# Side-chain changes in a minibinder against a flavin reductase like protein

The target was a bacterial flavin reductase like domain-containing protein.

Target sequence: MAELPRYASDPKELRRTFSYFPSGVVALLAEVDGETHGMVASAFTVGVSFEPPLVSCAIQLTSTTWPVLRTAETIGVSVLAEDQGALARQISGRDKLARFADVPVRHTGATARFIAGAPVWFECRVSGEHPAGDHSIALLEVVALGADPGLKPLVFHGSAFRGLQLAEAEIGDA

Starting binder sequence: SKKKDYFDNYIYMQLAFKELEELEAIGGKGRPRVFEVLQQISDAYDARDAAEVNRLLNELDEIR

Folding the sequences together gives this model.
Amino acid sequence: MAELPRYASDPKELRRTFSYFPSGVVALLAEVDGETHGMVASAFTVGVSFEPPLVSCAIQLTSTTWPVLRTAETIGVSVLAEDQGALARQISGRDKLARFADVPVRHTGATARFIAGAPVWFECRVSGEHPAGDHSIALLEVVALGADPGLKPLVFHGSAFRGLQLAEAEIGDA
Amino acid sequence: SKKKDYFDNYIYMQLAFKELEELEAIGGKGRPRVFEVLQQISDAYDARDAAEVNRLLNELDEIR
């Protein structure tokens, strides 16, 4: 692009342009009052701090799930695998009771809940929340973590779920 | 707590707007009610009218 247009308060342009930033997909899950609650998000960042170990998630102020999740002692964060796009779509759905139908949910003895088969699990507690326009940025302190480097992540890009492929120069695996 | 209340994540809305984009390409053929409601959702969402978005999403659920 030879010239960069000024942002002119065009929400459709904004959300289309945002969709071209490739992101991971996470599911945040916890048990609250005997029931599993959860949401999926793409505005998630690791490495917000290393000491203390913080990750972050931007959450709409209108969320009806986050006010429940944030009351849990710990929240499980599952970074979803490339074959979990249908599951991400299901958990993103409006029917809160249908979100977890046939979802392979696991726990480690606290309130955090996790998705089996996900490449990464973080067990987190809420460290803080900070206003960011029509969102809140939740800071989550990592208290336990694990990864399976043999699993490939789910990517959200162009409003579609995608897999990850190595850059062209490295495709010839030996 | 509402069981079908206004959802709270970017992914759900982006998937809905992708569906709208696909319907726009064919003028809503085969699904004219869905197309019309998705257009209304897009306008309400961009106007930041969360209550209207939720009402329209309930209407969408009824016609699918």
């Amino acid at each position: 692009m030879a010239e960069l247009p000024r942002y002119a308060s065009d929400p459709k342009e904004l959300r289309r342009t945002f969709s071209y930033f490739p992101s991971g997909v996470v599911a945040l899950l916890a048990e609250v009052d005997g029931e599993t609650h959860g949401m999926v998000a793409s505005a998630f960042t690791v490495g917000v701090s290393f000491e203390p170990p913080l990750v972050s998630c931007a959450i709409q102020l209108t969320s009806t799930t986050w006010p429940v999740l944030r009351t849990a002692e710990t929240i499980g964060v599952s970074v979803l695998a490339e074959d979990q796009g249908a599951l991400a779509r299901q958990i993103s759905g409006r029917d809160k009771l249908a979100r977890f139908a046939d979802v392979p949910v696991r726990h480690t003895g606290a309130t955090a809940r996790f998705i089996a088969g996900a490449p990464v699990w973080f067990e987190c507690r809420v460290s803080g929340e900070h206003p960011a326009g029509d969102h809140s940025i939740a800071l989550l302190e990592v208290v336990a973590l694990g990864a399976d480097p043999g699993l490939k992540p789910l990517v959200f890009h162009g409003s579609a779920f995608r897999g990850l492929q190595l850059a062209e120069a490295e495709i010839g695996d030996a | 707590s509402k069981k079908k209340d206004y959802f709270d994540n970017y992914i759900y809305m982006q998937l809905a707007f992708k569906e709208l984009e696909e319907l726009e390409a064919i003028g809503g053929k085969g699904r004219p009610r869905v197309f019309e409601v998705l257009q209304q959702i897009s306008d309400a969402y961009d106007a930041r009218d969360a209550a209207e978005v939720n009402r329209l999403l309930n209407e969408l659920d009824e016609i699918r």

Nothing was measured at the bench: all structures and effects on binding were computed.

## The binder's N-terminal loop and first helix

The first variant, Leu15Phe/Leu57Ala, came out behind the starting binder in the prediction. Leu15, in helix 1, had rested against target Arg89, Phe156 and Phe161, while Leu57, in helix 3, had packed against target Arg94 and hydrogen-bonded to it through the backbone. The variant could not be placed reliably, so the effects of added bulk at one site and lost bulk at the other stayed unclear. The starting binder remained the template, the design on which further changes were made.

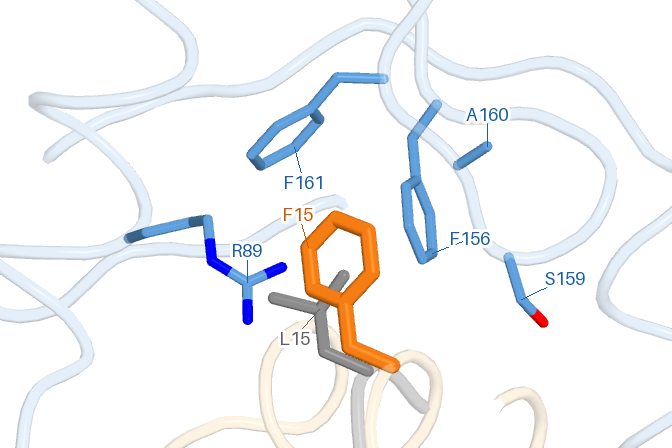
Leu15Phe, with the old side chain in gray, the new one in orange, and target residues including Arg89, Phe156 and Phe161 in blue. Here and below, any dashes link polar atoms that lie close in one sampled model; the text counts only contacts that most of the models share.

Lys3Tyr/Tyr10Gly came out ahead in the prediction and became the template. In the loop, Tyr3 kept the lysine's backbone hydrogen bond to target Lys96 and its packing against Leu97. In helix 1, Gly10 gave up contact with target Phe156 and made a backbone hydrogen bond to Gln60, while binder Phe7 gained one to target Ser63. Removing the ring at position 10 may have let the loop settle differently, though neither change was tested alone.

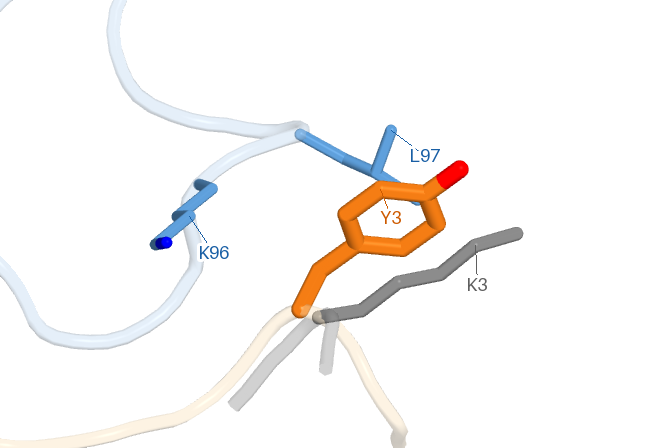
Lys3Tyr beside target Lys96 and Leu97.

With Tyr3Lys/Leu15Phe, the design fell far behind the template in the prediction. The restored lysine only grazed the target, without the bond to its Lys96 or the packing against its Leu97. Phe15 kept the leucine's partners and also reached target Phe156, so wider contact there did not guarantee a better design.

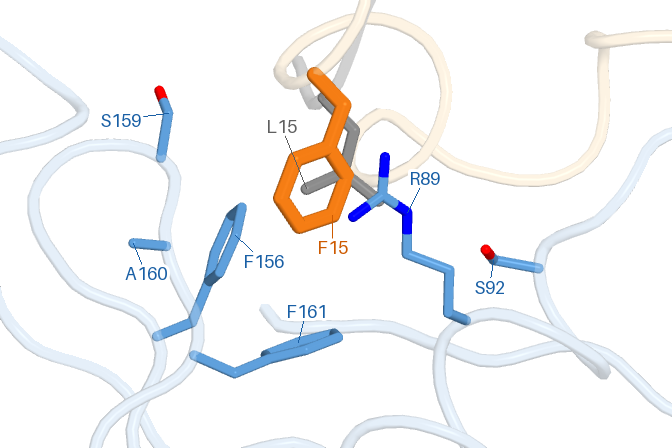
Leu15Phe among target Arg89, Ser92, Phe156 and Phe161.

The prediction put Asp5Trp/Tyr6Trp/Ile11Lys/Phe17Ala far behind, with no dependable binding arrangement. Binder Asp5 had bonded to target Thr64, Arg94 and Lys96, Tyr6 had made little contact, and Phe17 had leaned on target Arg15. Ile11 had sat among target Val40, Ala41, Ser92 and Phe156. A charge in that largely nonpolar patch was one plausible cost among several.

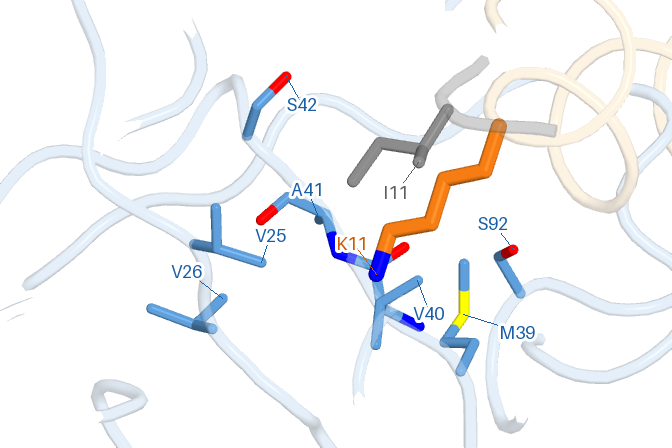
Ile11Lys, with the variant laid onto the template's pose, near target Val40, Ala41 and Ser92.

## The second and third helices

Ser42Trp/Asp46Glu, both in helix 2, came out behind in the prediction. Tryptophan replaced a hydrogen bond to target Arg15 with packing against Pro11, Lys12 and Arg15. Glu46 still touched target Pro11 but lost the aspartate's salt bridges to Lys12 and Arg15. Keeping the charge had not preserved the pairing, perhaps because the longer side chain or its bulky neighbor displaced the carboxylate.

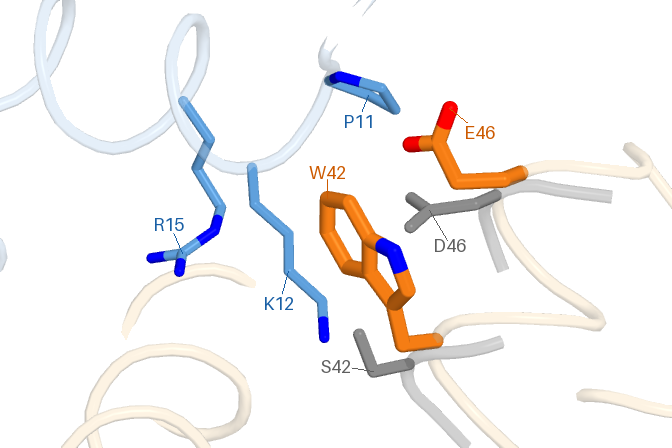
Ser42Trp/Asp46Glu facing target Pro11, Lys12 and Arg15.

In helix 3, Asn54His/Leu57Ala finished far behind in the prediction. Asn54 had only brushed target Arg94, whereas Leu57 had packed against it, and neither replacement held a lasting contact. An arginine's hydrocarbon stem offers a surface for leucine that alanine was probably too short to reach. Farther away, binder Leu15 also lost touch with target Arg89.

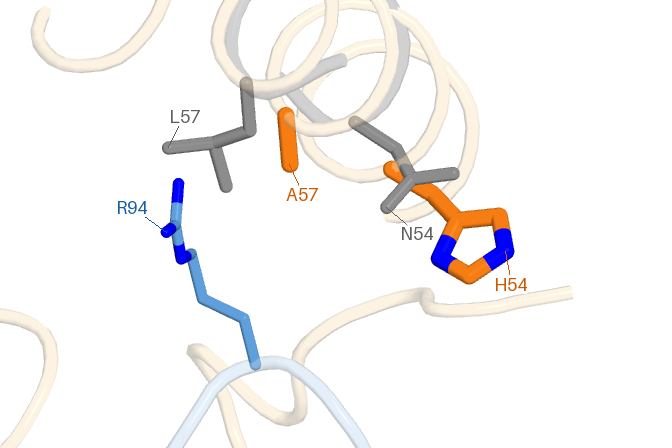
Asn54His/Leu57Ala next to target Arg94.

## The target loops around Thr64 and Arg94

Phe7His/Leu57Met landed far behind in the prediction. Binder Phe7 had lain against target Thr62 and Thr64, with a backbone hydrogen bond to Ser63, and binder Leu57 had supported target Arg94. The changes brought a more polar ring and a more flexible chain, but the modelled complex was too uncertain to show which mattered.

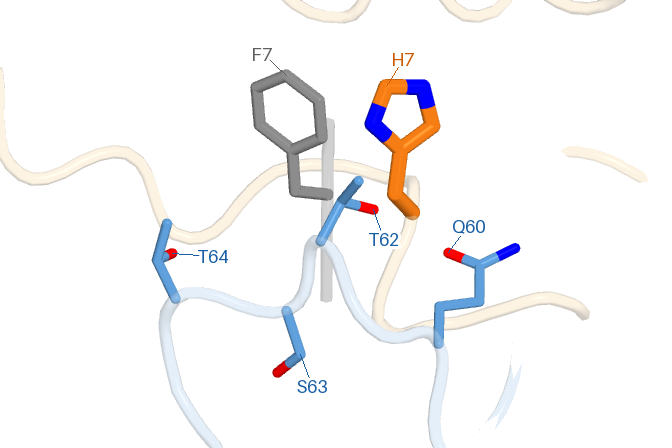
Phe7His beside target Gln60, Thr62, Ser63 and Thr64.

For Phe7Gln/Asp8His/Leu15Gln/Lys18Tyr, the predicted result was far behind the template, and no trustworthy placement emerged. Binder Asp8 had hydrogen-bonded to target Ser63, Thr64 and Thr65 and formed a salt bridge with Arg99, a role histidine seemed poorly suited to fill. The variant also removed the Phe7 ring, made the nonpolar position 15 polar, and replaced the lysine lying against target Ser159, so no single cause could be assigned.

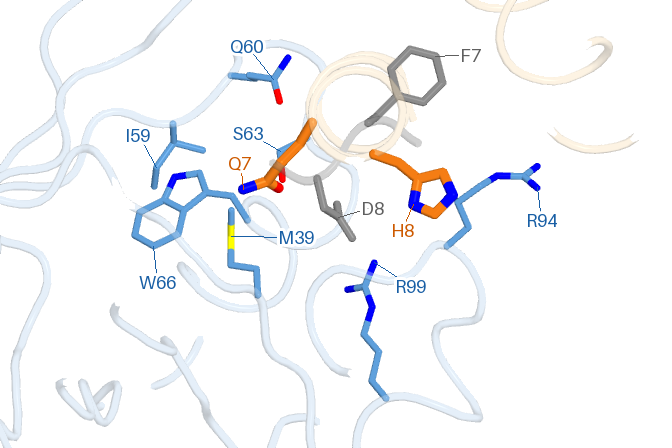
Phe7Gln/Asp8His, with the variant laid onto the template's pose, near target Gln60, Ser63, Arg94 and Arg99.

Leu57Glu/Asn58Trp came out far behind in the prediction. Both original residues had engaged target Arg94, the leucine by packing and the asparagine by a hydrogen bond. In principle glutamate can pair with arginine and tryptophan can stack on it, but no reliable complex supported either interaction here.

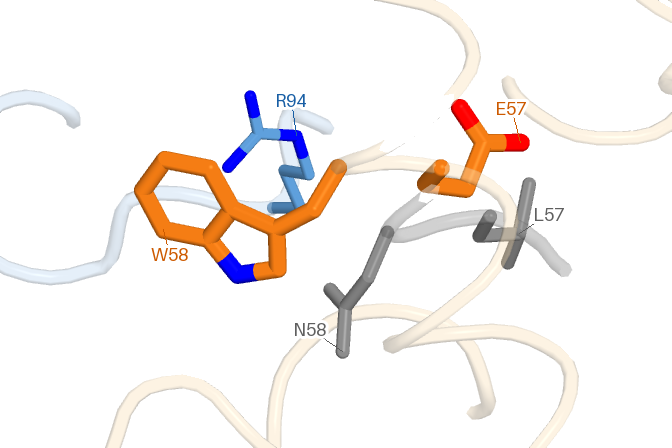
Leu57Glu/Asn58Trp around target Arg94.

The combination Asp5Ala/Asp43Glu/Asp46Leu/Leu57Ser dropped far behind in the prediction, and its position on the target was unresolved. It removed the carboxylate that had bonded to target Thr64 and Lys96, and the one that had bridged target Lys12 and Arg15. It also lengthened binder Asp43, another partner of Lys12, and took the leucine away from target Arg94. Several separate anchors may thus have weakened together.

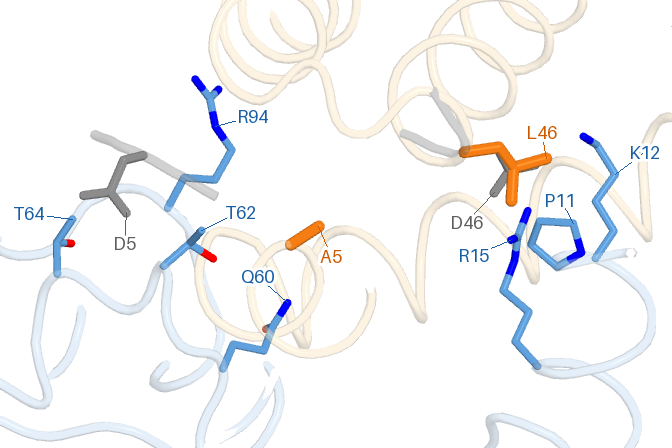
Asp5Ala/Asp46Leu, with the variant laid onto the template's pose, near target Lys12, Arg15, Thr64 and Arg94.

Phe7Asn/Asp8Ser/Asn9Glu/Leu57Tyr ended far behind in the prediction. Contacts were plentiful: Asn7 hydrogen-bonded to target Gly38, Thr65 and Ile91, and Tyr57 still met target Arg94. Position 9 went from packing against target Val40 and Ser92 to bonding with the backbone of Val40 and Gln60. Ser8, however, merely lay against target Ser92. The new contacts may not have repaid the loss of the Asp8 hydrogen bonds and salt bridge.

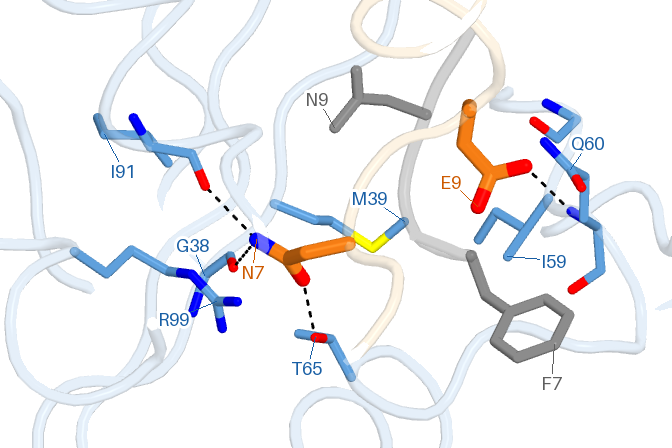
Phe7Asn/Asn9Glu, with the template laid onto the new pose, among target Gly38, Met39, Gln60, Thr65 and Ile91.

## The target's strands and its Lys12–Arg15 helix

The prediction placed Asn9Asp/Phe35Leu behind the template. Asp9 kept the packing against target Val40 and Ser92 and added a hydrogen bond to the Val40 backbone. Position 35, in helix 2, had no persistent contact before or after. Binder Phe7 and Gly10 lost their backbone bonds to target Ser63 and Gln60, suggesting that a local gain came with a poorer fit nearby.

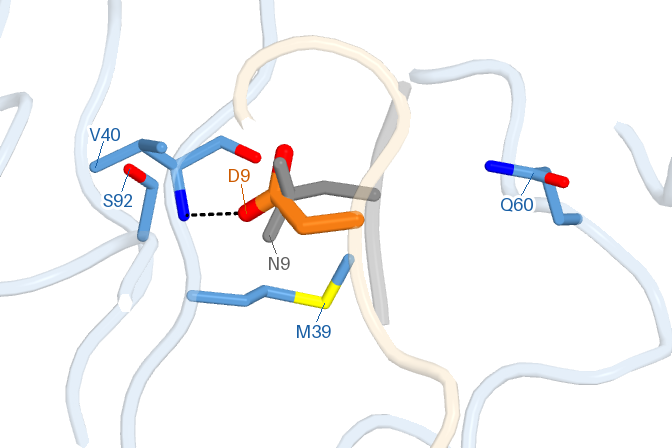
Asn9Asp near target Met39, Val40, Gln60 and Ser92.

Lys2Arg/Tyr3Lys/Phe7Gln/Ser42Glu moved ahead in the prediction and was carried forward as the template. Where Ser42 had hydrogen-bonded to target Arg15, Glu42 formed salt bridges with both Lys12 and Arg15, although binder Asp46 lost its bridge to Lys12. Gln7 traded the ring's contacts for a hydrogen bond and packing at target Thr62. Position 2 still had no settled partner, and Lys3 lost the tyrosine's hold on target Lys96 and Leu97.

An added acid facing a basic helix offered a plausible explanation, but it was not isolated. Tyr3Lys and Phe7Gln had each appeared in a losing variant, a reminder that a combined result did not judge each change within it.

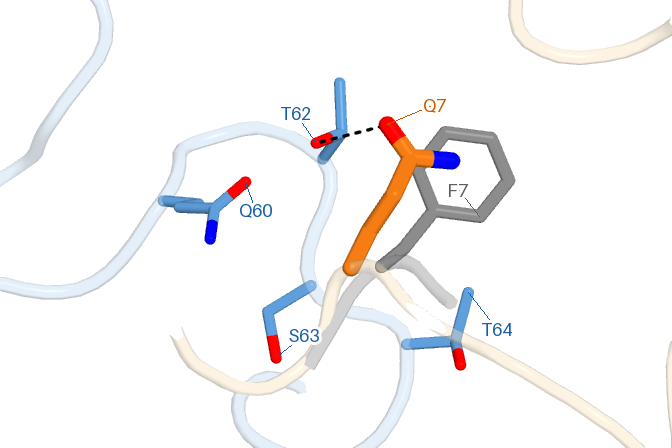
Phe7Gln beside target Gln60, Thr62, Ser63 and Thr64.

## The binder loop along target Gln60, Thr64 and Arg94

Asp5His/Asp8Gln came out far behind this template in the prediction. Asp5 had hydrogen-bonded to target Thr64 and Arg94, whereas His5 rested against target Lys96. Gln8 made only glancing contact with target Gln60, abandoning Ser63, Thr64, Thr65 and Arg99. The hydroxyls and backbone amides of that target loop, with an arginine close by, appeared to suit short carboxylates.

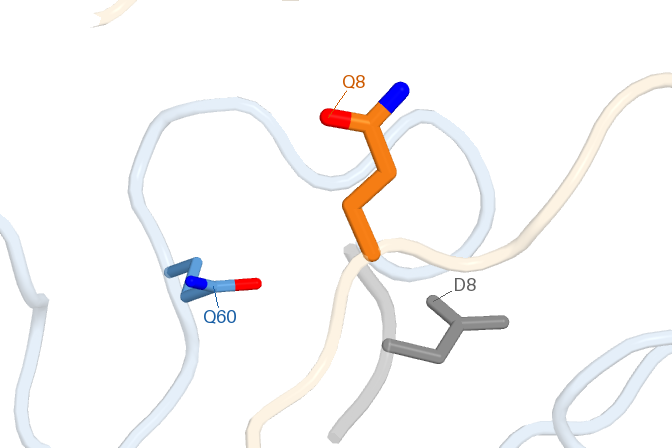
Asp8Gln near target Gln60, with the template laid onto the new pose.

With Lys4Phe/Tyr6Phe, the design came out ahead in the prediction and became the template. Lys4 had held a positive charge close to target Arg94, and Phe4 packed against that arginine without the charge. Position 6 left Arg94 and made a backbone hydrogen bond to target Gln60, while binder Gln7 moved from target Thr62 to Met39 and Ile59. Relief of repulsion may have helped, but binder Arg2 now approached Arg94 itself, so the rearranged loop was also a candidate.

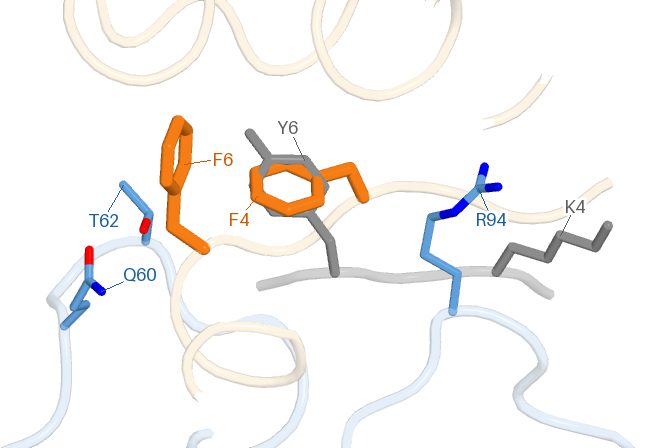
Lys4Phe/Tyr6Phe near target Gln60, Thr62 and Arg94, with the template laid onto the new pose.

Phe4Glu/Asp46Val fell behind in the prediction. The binder shifted, and Glu4, still touching target Arg94, gained hydrogen bonds to Thr64 and Thr65 and a salt bridge to Arg99. Binder Asp5 lost its own bonds to Thr64, so one acid seemed to have displaced another. In helix 2, Val46 could not keep the salt bridge to target Arg15 and scarcely reached Pro11.

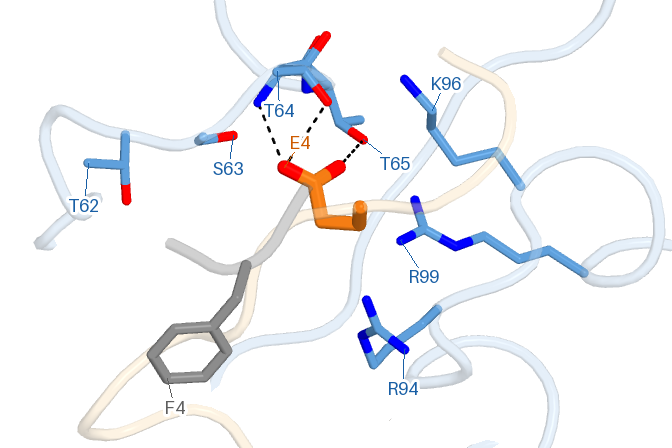
Phe4Glu among target Thr64, Thr65, Arg94 and Arg99, with the template laid onto the new pose.

The prediction left Asp5Leu/Asn54Arg far behind. Leucine resembles aspartate in shape, but its side chain could not reproduce the hydrogen bonds to target Thr64. Arg54 lost the asparagine's hydrogen bond to target Arg94 and only skimmed that like-charged residue. The binder shifted as well, and its Phe6 and Gln7 let go of their bonds to target Gln60.

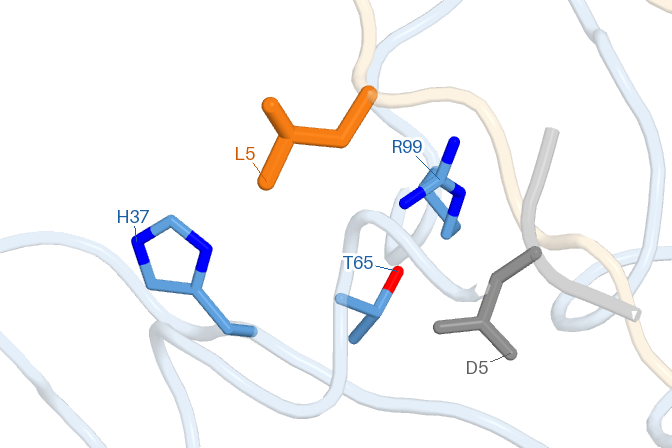
Asp5Leu near target His37, Thr65 and Arg99, with the template laid onto the new pose.

Asp5Ser/Glu21Asp came out far behind in the prediction. Ser5 hardly reached target Thr64, and binder Phe4 came away from target Arg94. In helix 1, Asp21 turned a faint contact with target Arg16 into a salt bridge. Since the visible losses lay in the loop, a small polar residue was probably no substitute for Asp5.

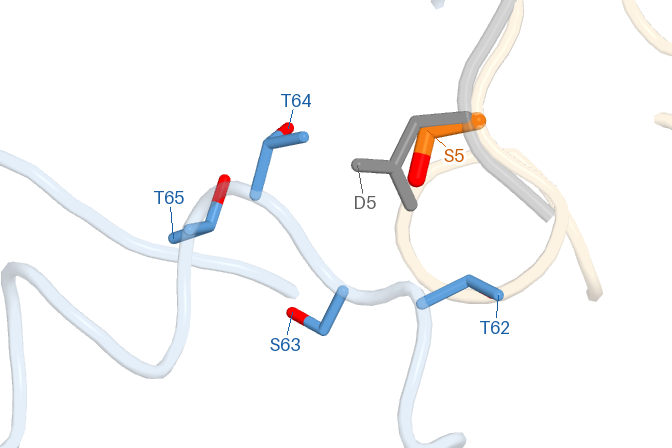
Asp5Ser beside target Thr62, Ser63, Thr64 and Thr65.

Arg2Lys/Gln7Asp finished behind the template in the prediction. Lys2 behaved like the arginine, lying against target Arg94 and Asp95. The shorter Asp7 kept the contacts with target Ile59, Gln60 and Ser63 but no longer reached Met39. Binder Asp8 gained a salt bridge to target Lys96 and lost packing against Arg99. These modest differences did not clearly explain the result.

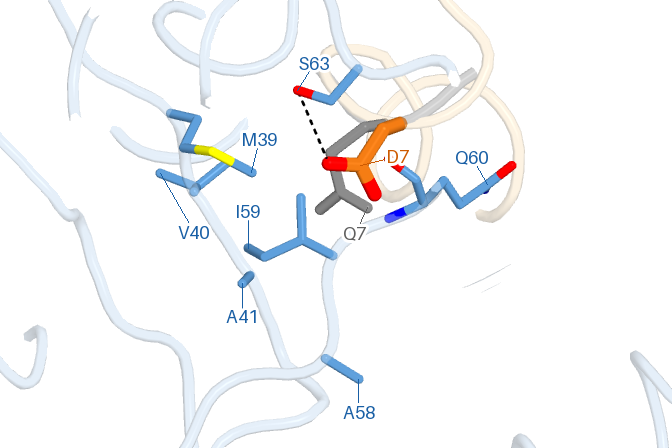
Gln7Asp among target Met39, Ile59, Gln60 and Ser63.

## The interface as a whole

The best design was the template produced by Lys4Phe/Tyr6Phe, and it came out far ahead of the starting binder in the prediction, with a confidently modelled interface. Overall it carried Lys2Arg/Lys4Phe/Tyr6Phe/Phe7Gln/Tyr10Gly/Ser42Glu, position 3 having returned to lysine.

Final binder sequence: SRKFDFQDNGIYMQLAFKELEELEAIGGKGRPRVFEVLQQIEDAYDARDAAEVNRLLNELDEIR

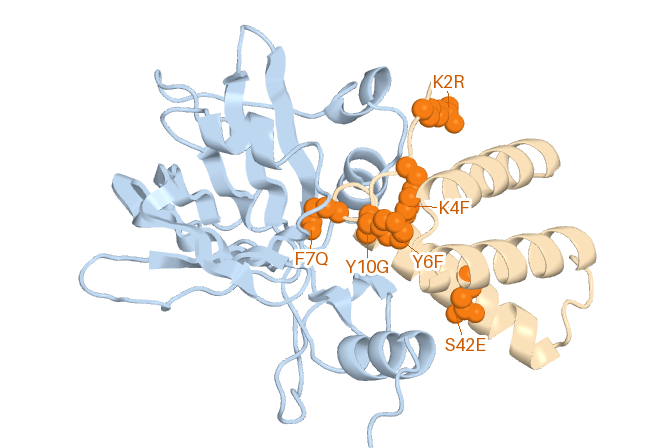
The whole final complex, with the target in pale blue, the binder in pale orange, and side chains that differ from the start as orange spheres.

The predictions favored short acids in the binder's N-terminal loop: Asp5 against target Thr64, and Asp8 against target Thr65 and Arg99. Every variant that replaced either fell far behind. Around them, the favored combination had Phe4 against target Arg94, Phe6 and Gln7 along the target strand bearing Gln60, and glycine at position 10.

On helix 1, the predictions favored keeping aliphatic Ile11 and Leu15 against the patch that included target Val40, Ala41, Phe156 and Phe161. On helix 2, they favored the acids Glu42 and Asp46 opposite target Lys12 and Arg15. On helix 3, nonpolar Leu57 and polar Asn54, Asn58 and Asp61 surrounded target Arg94, and no variant lacking that leucine came out ahead.

Because changes always came in groups, these preferences remained inferences. With that limit, the predictions argued against removing the loop aspartates, placing charge or extra bulk in the nonpolar patch, replacing Asp46 or Leu57, and gaining new contacts at the expense of these anchors.